Designing a minibinder against a protein-tyrosine-phosphatase

A tyrosine stands out from a surface loop of this Propionibacteriaceae protein-tyrosine-phosphatase, with a tryptophan beside it and glutamates and an arginine nearby. The starting design, a helical minibinder of 72 residues, faces this site. Every structure and outcome here is computed, not measured.

Target sequence: MGLDVVFLCLGNICRSPMGERVALSHVRDTPWAGLVRVTSAGASAEEEGNPMDPRARAALTGRGYDGHTAHVAHRITEAEARRADLIVAAERRHLTALERRGIDLSPDRAVLLTSYVPGARAGSPLPDPWYGAAADFEDTLSVLEAAMPAFLTDLGRRLGGGPRS

Starting binder: MGKPEEEQVLREVNQARADIRRDVEEGRLTREEGRMALKYRFLQFMERVKNASEALRNEVRRLFAEAHDALQ

Here is the predicted structure of the unmutated complex.
């Protein structure tokens, strides 16, 4: 029913839950919000069970987004990945990790976040802010926001029943 | 923090990175476990240098990020 969208990064405590929260906020303002489910997951289990990074939460709440205090990091399951209509990954190698597990990721099902960012070079990662400072989390949030217009356009296209032409 | 102390910190950072890499290469840790070890050591070093120059703090960040990236 509708679209199931998963934001994916390595540990599921910074980039992917931030992407999830930004996306949910922007989807809310569309006429088809009730047809879209947005979640997030990690390519690895290294942060399994942990909350969102407090710096990520602070950046989100500082711009009026829901900080999602109930977030619990997890490694994406095969069932989640197969159910997803769209996986939006922070880096190519996160998608490669899923492919090594035998999950079909045709180009229509899986994209890089930066493919939605005007002017970004093809294949560009959304850099990992974990080792950085607060400014790196602000940069991550700014890139996520810049991706929203094209992301929402793509969701609208997918809900219309055909690939973008 | 003075220059000899900063040099000692960077020597210890490089030793920690090398030890973790070796543990992964020799099979004592998986790549995931190596990344977890890097994160724990990084936080310890950042606490040690919390009042040091921004240049030292940024170099510690860079070295650990590089090592973490290499284990993905």
């Amino acid at each position: 029913m509708g679209l199931d969208v998963v934001f994916l990064c390595l540990g599921n405590i910074c980039r992917s839950p931030m992407g999830e929260r930004v996306a949910l906020s922007h989807v809310r303002d569309t006429p088809w919000a009730g047809l879209v489910r947005v979640t997030s997951a990690g390519a690895s289990a290294e942060e399994e069970g942990n909350p969102m990074d407090p710096r990520a939460r602070a950046a989100l709440t500082g711009r009026g987004y829901d900080g999602h205090t109930a977030h619990v990091a997890h490694r994406i399951t095969e069932a989640e990945a197969r159910r997803a209509d769209l996986i939006v990954a922070a880096e190519r190698r996160h998608l490669t990790a899923l492919e090594r597990r035998g999950i079909d990721l045709s180009p229509d099902r899986a994209v890089l976040l930066t493919s939605y960012v005007p002017g970004a070079r093809a294949g560009s990662p959304l850099p990992d802010p974990w080792y950085g400072a607060a400014a790196d989390f602000e940069d991550t949030l700014s890139v996520l926001e810049a991706a929203m217009p094209a992301f929402l356009t793509d969701l609208g296209r997918r809900l219309g029943g055909g690939p973008r032409s | 923090m003075g220059k000899p102390e900063e040099e000692q910190v960077l020597r210890e950072v490089n030793q920690a990175r090398a030890d973790i890499r070796r543990d992964v290469e020799e099979g004592r840790l998986t790549r995931e476990e190596g990344r977890m070890a890097l994160k724990y050591r990084f936080l310890q070093f950042m606490e040690r240098v919390k009042n040091a120059s921004e240049a030292l703090r940024n170099e510690v960040r860079r070295l650990f990020a590089e090592a973490h990236d290499a284990l993905q």

Each step makes swaps in the template, meaning the best binder so far, and is compared with it. Binder positions 32 to 43 lie in helix 2, positions 61 to 69 in helix 3, and position 72 at the tail.

Step 1. The binder's Met36 rests against the target's Glu46, and its Phe64 against the target's Tyr131. What does M36L+F64N do?

Result: The pair is predicted to bind worse. The binder sits differently, with Leu36 against the target's Val143 and Ala146, and Asn64 without a lasting partner. Losing an aromatic neighbour for Tyr131 may loosen the original arrangement.

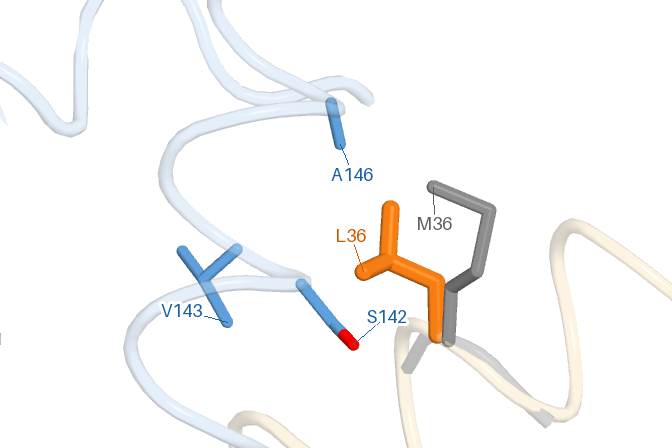
M36L near target Ser142, Val143 and Ala146, with the old binder laid onto the new pose (old side chain gray, new orange, target residues blue). Only one of the repeated predictions is pictured each time, with dashes for its possible hydrogen bonds; the text follows the consensus of the predictions, so the two can differ.

Step 2. The binder's Arg35 touches the target's Leu10 and forms a salt bridge with its Glu46, while Arg61 grazes target residues Tyr131 to Ala133. How does R35H+R61A fare?

Result: It is a predicted loss. His35 hydrogen-bonds to Glu46 but gives up the salt bridge and Leu10, and Ala61 only brushes Tyr131. The binder's Glu32 shifts from Glu46 to the target's Ser44 and Ala45 backbone. Short, mostly neutral histidine probably suits this acidic spot less than arginine.

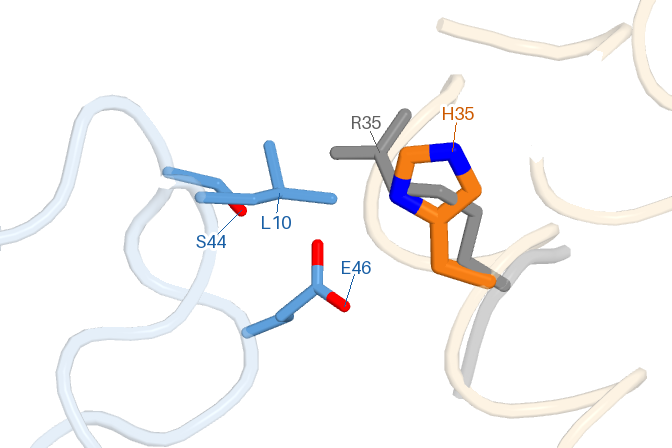
R35H with target Leu10, Ser44 and Glu46.

Step 3. The binder's Glu32 lies against the target's Ala45 and Glu46 and hydrogen-bonds to the Glu46 backbone, next to binder Met36. What follows from E32Y+M36I?

Result: The swaps are expected to hurt. Tyr32 and Ile36 touch the same target residues as before, but the backbone hydrogen bond disappears, which may account for the loss.

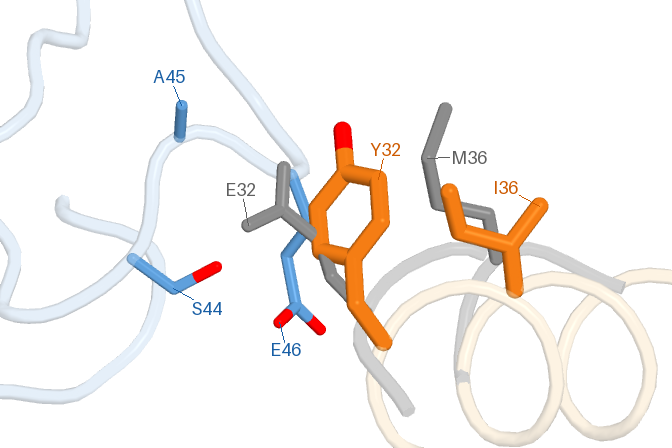
E32Y+M36I with target Ser44, Ala45 and Glu46.

Step 4. The binder's Phe42 leans on the target's Trp130 and Tyr131, and its His68 also meets Tyr131. What is the effect of F42Y+H68N?

Result: This variant is predicted to bind worse. The old contacts survive, and binder Tyr42 and Lys39 even gain hydrogen bonds with Tyr131. The contacts do not explain the outcome.

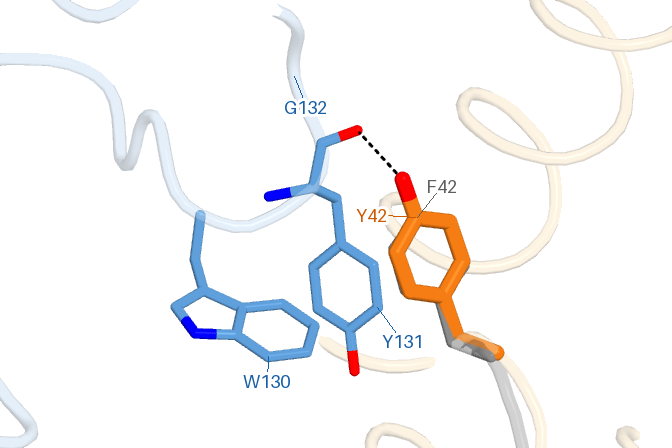
F42Y with target Trp130, Tyr131 and Gly132.

Step 5. The target's Arg93 is held by binder Asp69, through a salt bridge and a backbone hydrogen bond, and by binder Gln72, which hydrogen-bonds to it and also touches target Leu10. What about D69E+Q72S?

Result: The predicted loss is large. Glu69 keeps its bonds to Arg93 but comes near the target's negatively charged Glu91. Ser72 still touches Arg93, yet loses the hydrogen bond and Leu10. Charge repulsion and shorter reach may each contribute.

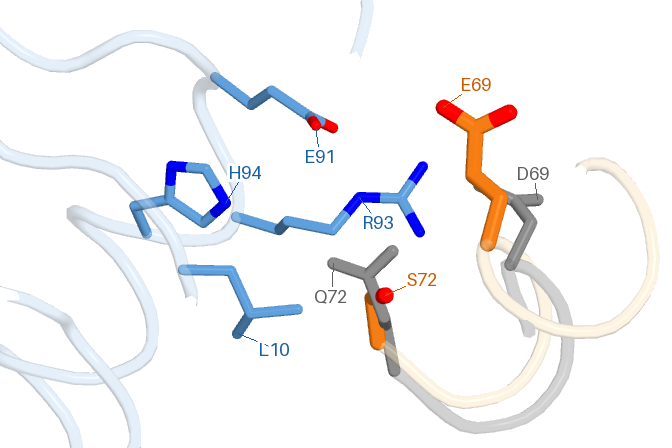
D69E+Q72S with target Leu10, Glu91, Arg93 and His94.

Step 6. The binder's Lys39 forms salt bridges with the target's Glu46 and Glu47 and lies against its Trp130, whereas Tyr40 has no consistent partner. What does K39R+Y40K do?

Result: It is predicted to bind better and becomes the template. Arg39 keeps the lysine's contacts and also nestles against Glu46, while Lys40 stays clear of the target. Arginine's broad, flat charged group plausibly fits well between acids and an aromatic ring, though Lys40 could help through overall charge.

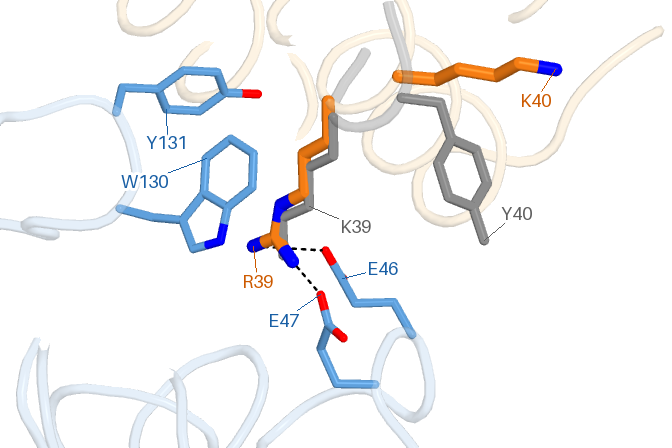
K39R+Y40K with target Glu46, Glu47, Trp130 and Tyr131.

Step 7. The binder's Met36 contacts the target's Glu46, and its Leu38 just skims the target's Tyr131. How does M36F+L38M compare?

Result: It is predicted to destabilize the complex severely. Met38 remains peripheral, Phe36 finds no steady partner, and binder Arg39 loses its salt bridge to Glu46. A bulky nonpolar ring may disturb the charged network there.

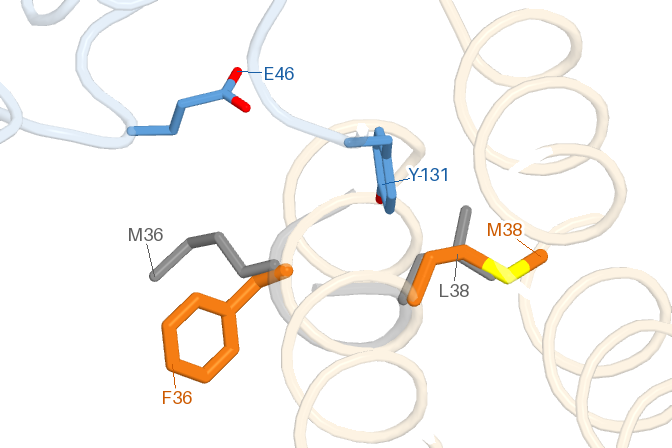
M36F+L38M with target Glu46 and Tyr131.

Step 8. At opposite ends of the interface, binder Glu32 hydrogen-bonds to the target's Glu46 backbone and binder Gln72 to the target's Arg93. What happens with E32Y+Q72F?

Result: The swaps are expected to hurt badly. Tyr32 still touches Glu46, and Phe72 touches Arg93 and target Leu10, but neither makes a hydrogen bond. Binder Arg35 also leaves Leu10. Aromatic bulk seems a poor substitute for these polar links.

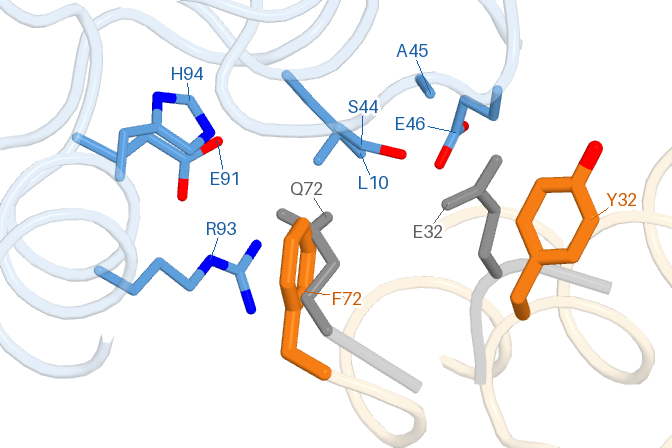
E32Y+Q72F with target Leu10, Glu46, Arg93 and their neighbours.

Step 9. The binder's Ala65 and His68 both flank the target's Tyr131. Where does A65L+H68Y lead?

Result: The pair is predicted to be very damaging. Both new residues meet Tyr131, and Tyr68 also reaches target Leu10 and hydrogen-bonds to target Glu46. The added contacts do not explain a loss, but larger side chains may crowd Tyr131.

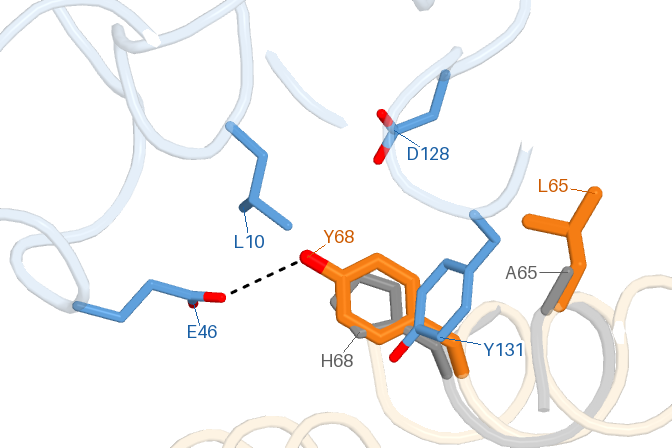
A65L+H68Y with target Leu10, Glu46, Asp128 and Tyr131.

Step 10. Binder Phe42 sits against the target's Trp130 and Tyr131, and binder Gln72 against its Leu10 and Arg93. What does F42I+Q72F bring?

Result: It is predicted to bind far worse. Ile42 and Phe72 keep those neighbours, but Arg93 loses its hydrogen bond from position 72 and its backbone hydrogen bond with binder Asp69. As in step 8, a weaker hold on Arg93 is a likely cause, and removing the ring at 42 may add to it.

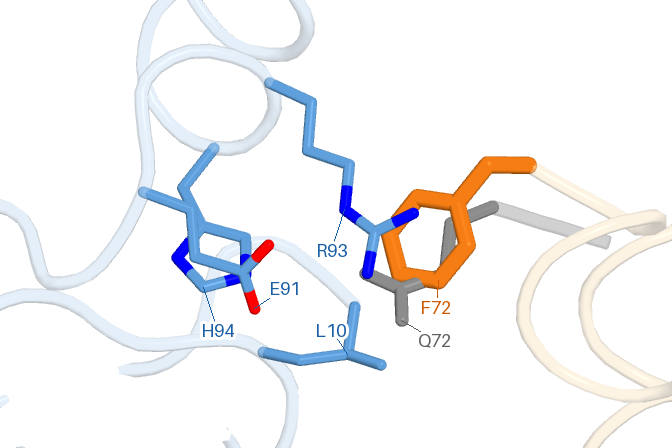
Q72F with target Leu10, Glu91, Arg93 and His94.

Step 11. Binder Glu32 bonds to the target's Glu46 backbone, and binder Ala65 touches the target's Tyr131. How does E32L+A65L turn out?

Result: It is a predicted loss. Each leucine keeps its neighbour, but the Leu32 side chain cannot hydrogen-bond. The missing bond, crowding at 65, or both could be responsible.

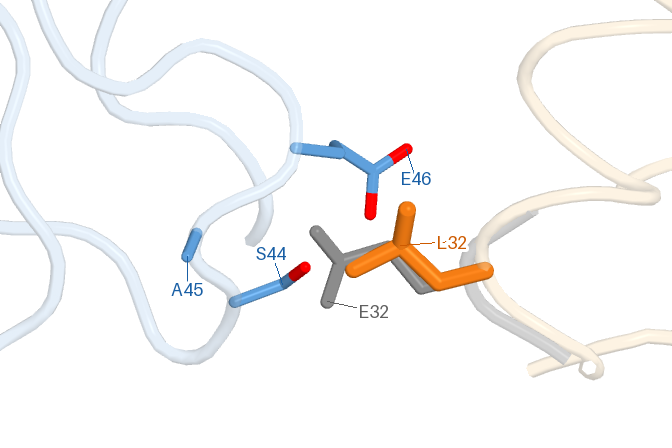
E32L with target Ser44, Ala45 and Glu46.

Step 12. Binder Glu32 contacts the target's Glu46, and binder Arg39 pairs with Glu46 and Glu47 beside the target's Trp130. What is the outcome of E32D+R39E?

Result: The change is predicted to destabilize the complex greatly. Glu39 still touches Trp130 but now faces Glu46 and Glu47 with a like charge. Asp32 also sits near Glu46, without the backbone bond. Repulsion in place of attraction is the likely reason.

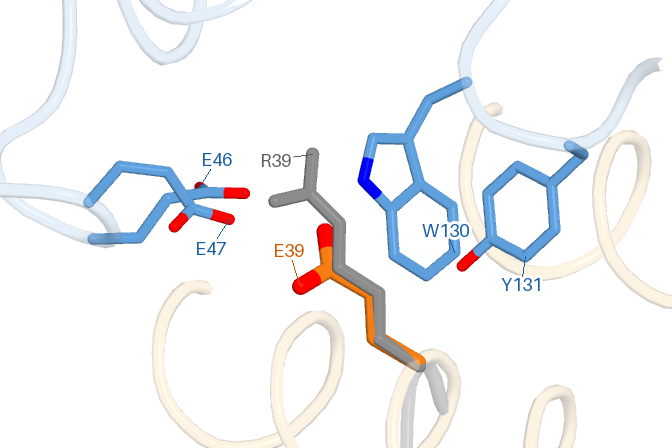
R39E with target Glu46, Glu47, Trp130 and Tyr131.

Step 13. Binder Leu38 brushes the target's Tyr131, and binder Leu43 rests on its Trp130. What comes of L38T+L43I?

Result: The swaps are predicted to be tolerated, with about no change, and are not carried forward. Thr38 stays marginal and Ile43 still meets Trp130. Position 38 probably contributes little, and isoleucine offers much the same nonpolar surface as leucine.

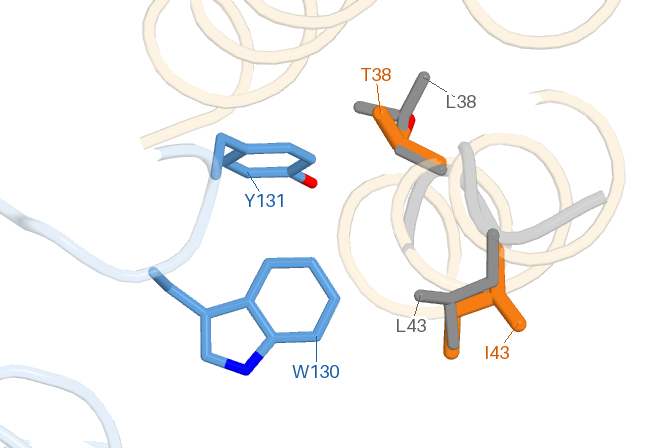
L38T+L43I with target Trp130 and Tyr131.

Step 14. In the template, binder Glu32 bonds to the target's Glu46 backbone, and binder Arg61 lies against the target's Gly132. What does E32Q+R61Y do?

Result: A large loss is predicted. Gln32 still touches Glu46 but bonds to the backbone of target Ala45 instead, and Tyr61 meets target Tyr131 as well as Gly132. These modest shifts do not explain so large an effect.

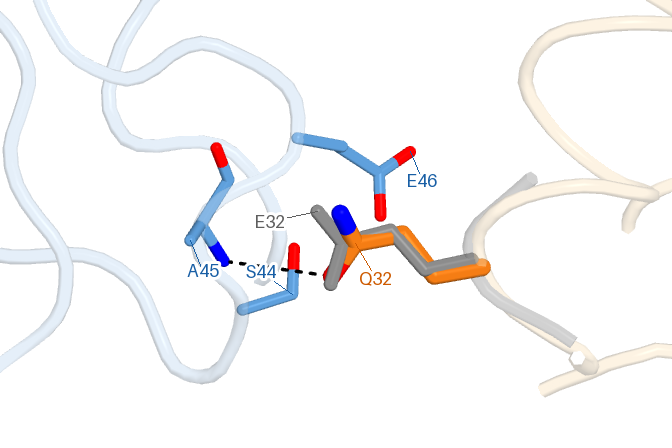
E32Q with target Ser44, Ala45 and Glu46.

Step 15. Binder Met36 touches the target's Glu46, and binder His68 its Tyr131. How does M36Q+H68S fare?

Result: The pair is predicted to be advantageous and becomes the template. Gln36 adds a hydrogen bond to the Glu46 backbone, which the nonpolar side chains tried there cannot make. Ser68 keeps contact with Tyr131, and binder Arg39 gains a backbone hydrogen bond with that tyrosine. The small serine may let it settle, but neither swap can be credited alone.

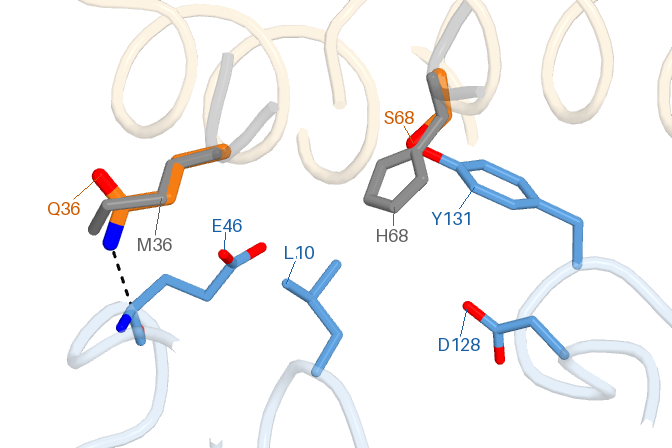
M36Q+H68S with target Leu10, Glu46, Asp128 and Tyr131.

Step 16. Binder Gln36 bonds to the target's Glu46 backbone, and binder Arg39 engages the target's Glu46, Glu47, Trp130 and Tyr131. What follows from Q36I+R39A?

Result: The variant is predicted to bind far worse, and it cannot be placed reliably on the target, so its contacts are unknown. Neither new side chain can form hydrogen bonds or salt bridges, which probably strips the interface of its polar centre.

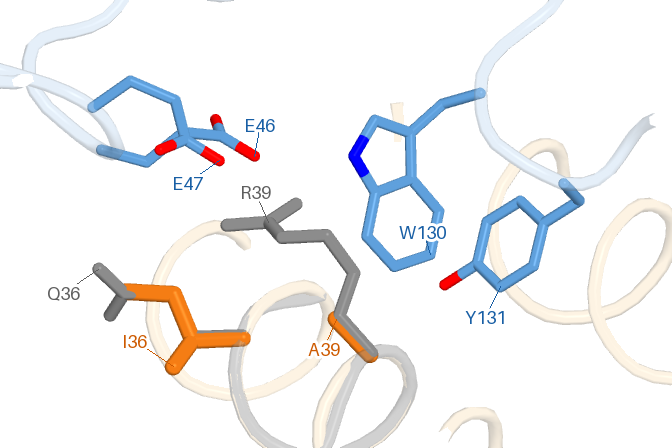
Q36I+R39A with target Glu46, Glu47, Trp130 and Tyr131, the variant laid onto the earlier design's pose.

The best design is that of step 15, carrying M36Q+K39R+Y40K+H68S. It is predicted to bind far better than the start, with a confidently modelled interface.

Final binder: MGKPEEEQVLREVNQARADIRRDVEEGRLTREEGRQALRKRFLQFMERVKNASEALRNEVRRLFAEASDALQ

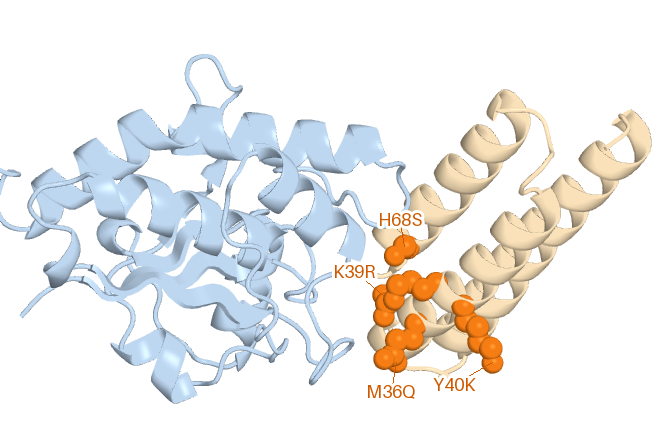
The whole final complex, with the target pale blue, the binder pale orange and side chains that differ from the start as orange spheres.

What does this target want? Swaps came in pairs, so single preferences are inferences. Around the target's Glu46 and Glu47, the predictions favor long positive side chains at binder positions 35 and 39, ideally arginine, with Glu32 and Gln36 hydrogen-bonding to the Glu46 backbone. Glu32 is favored despite the like charge nearby, since every variant replacing it is a predicted loss.

Around the target's Trp130 and Tyr131, they favor binder Phe42 and Phe64, leucine or isoleucine at 43, small residues at 65 and 68, and Arg61 at the edge. At the target's Arg93, they favor binder Asp69 for the salt bridge and Gln72 for its hydrogen bond and its reach to target Leu10.

The predictions disfavor an acid or alanine at 39, nonpolar replacements at 32, 36 and 72, and extra bulk at 65 and 68. Added contacts alone are no guarantee of a predicted gain.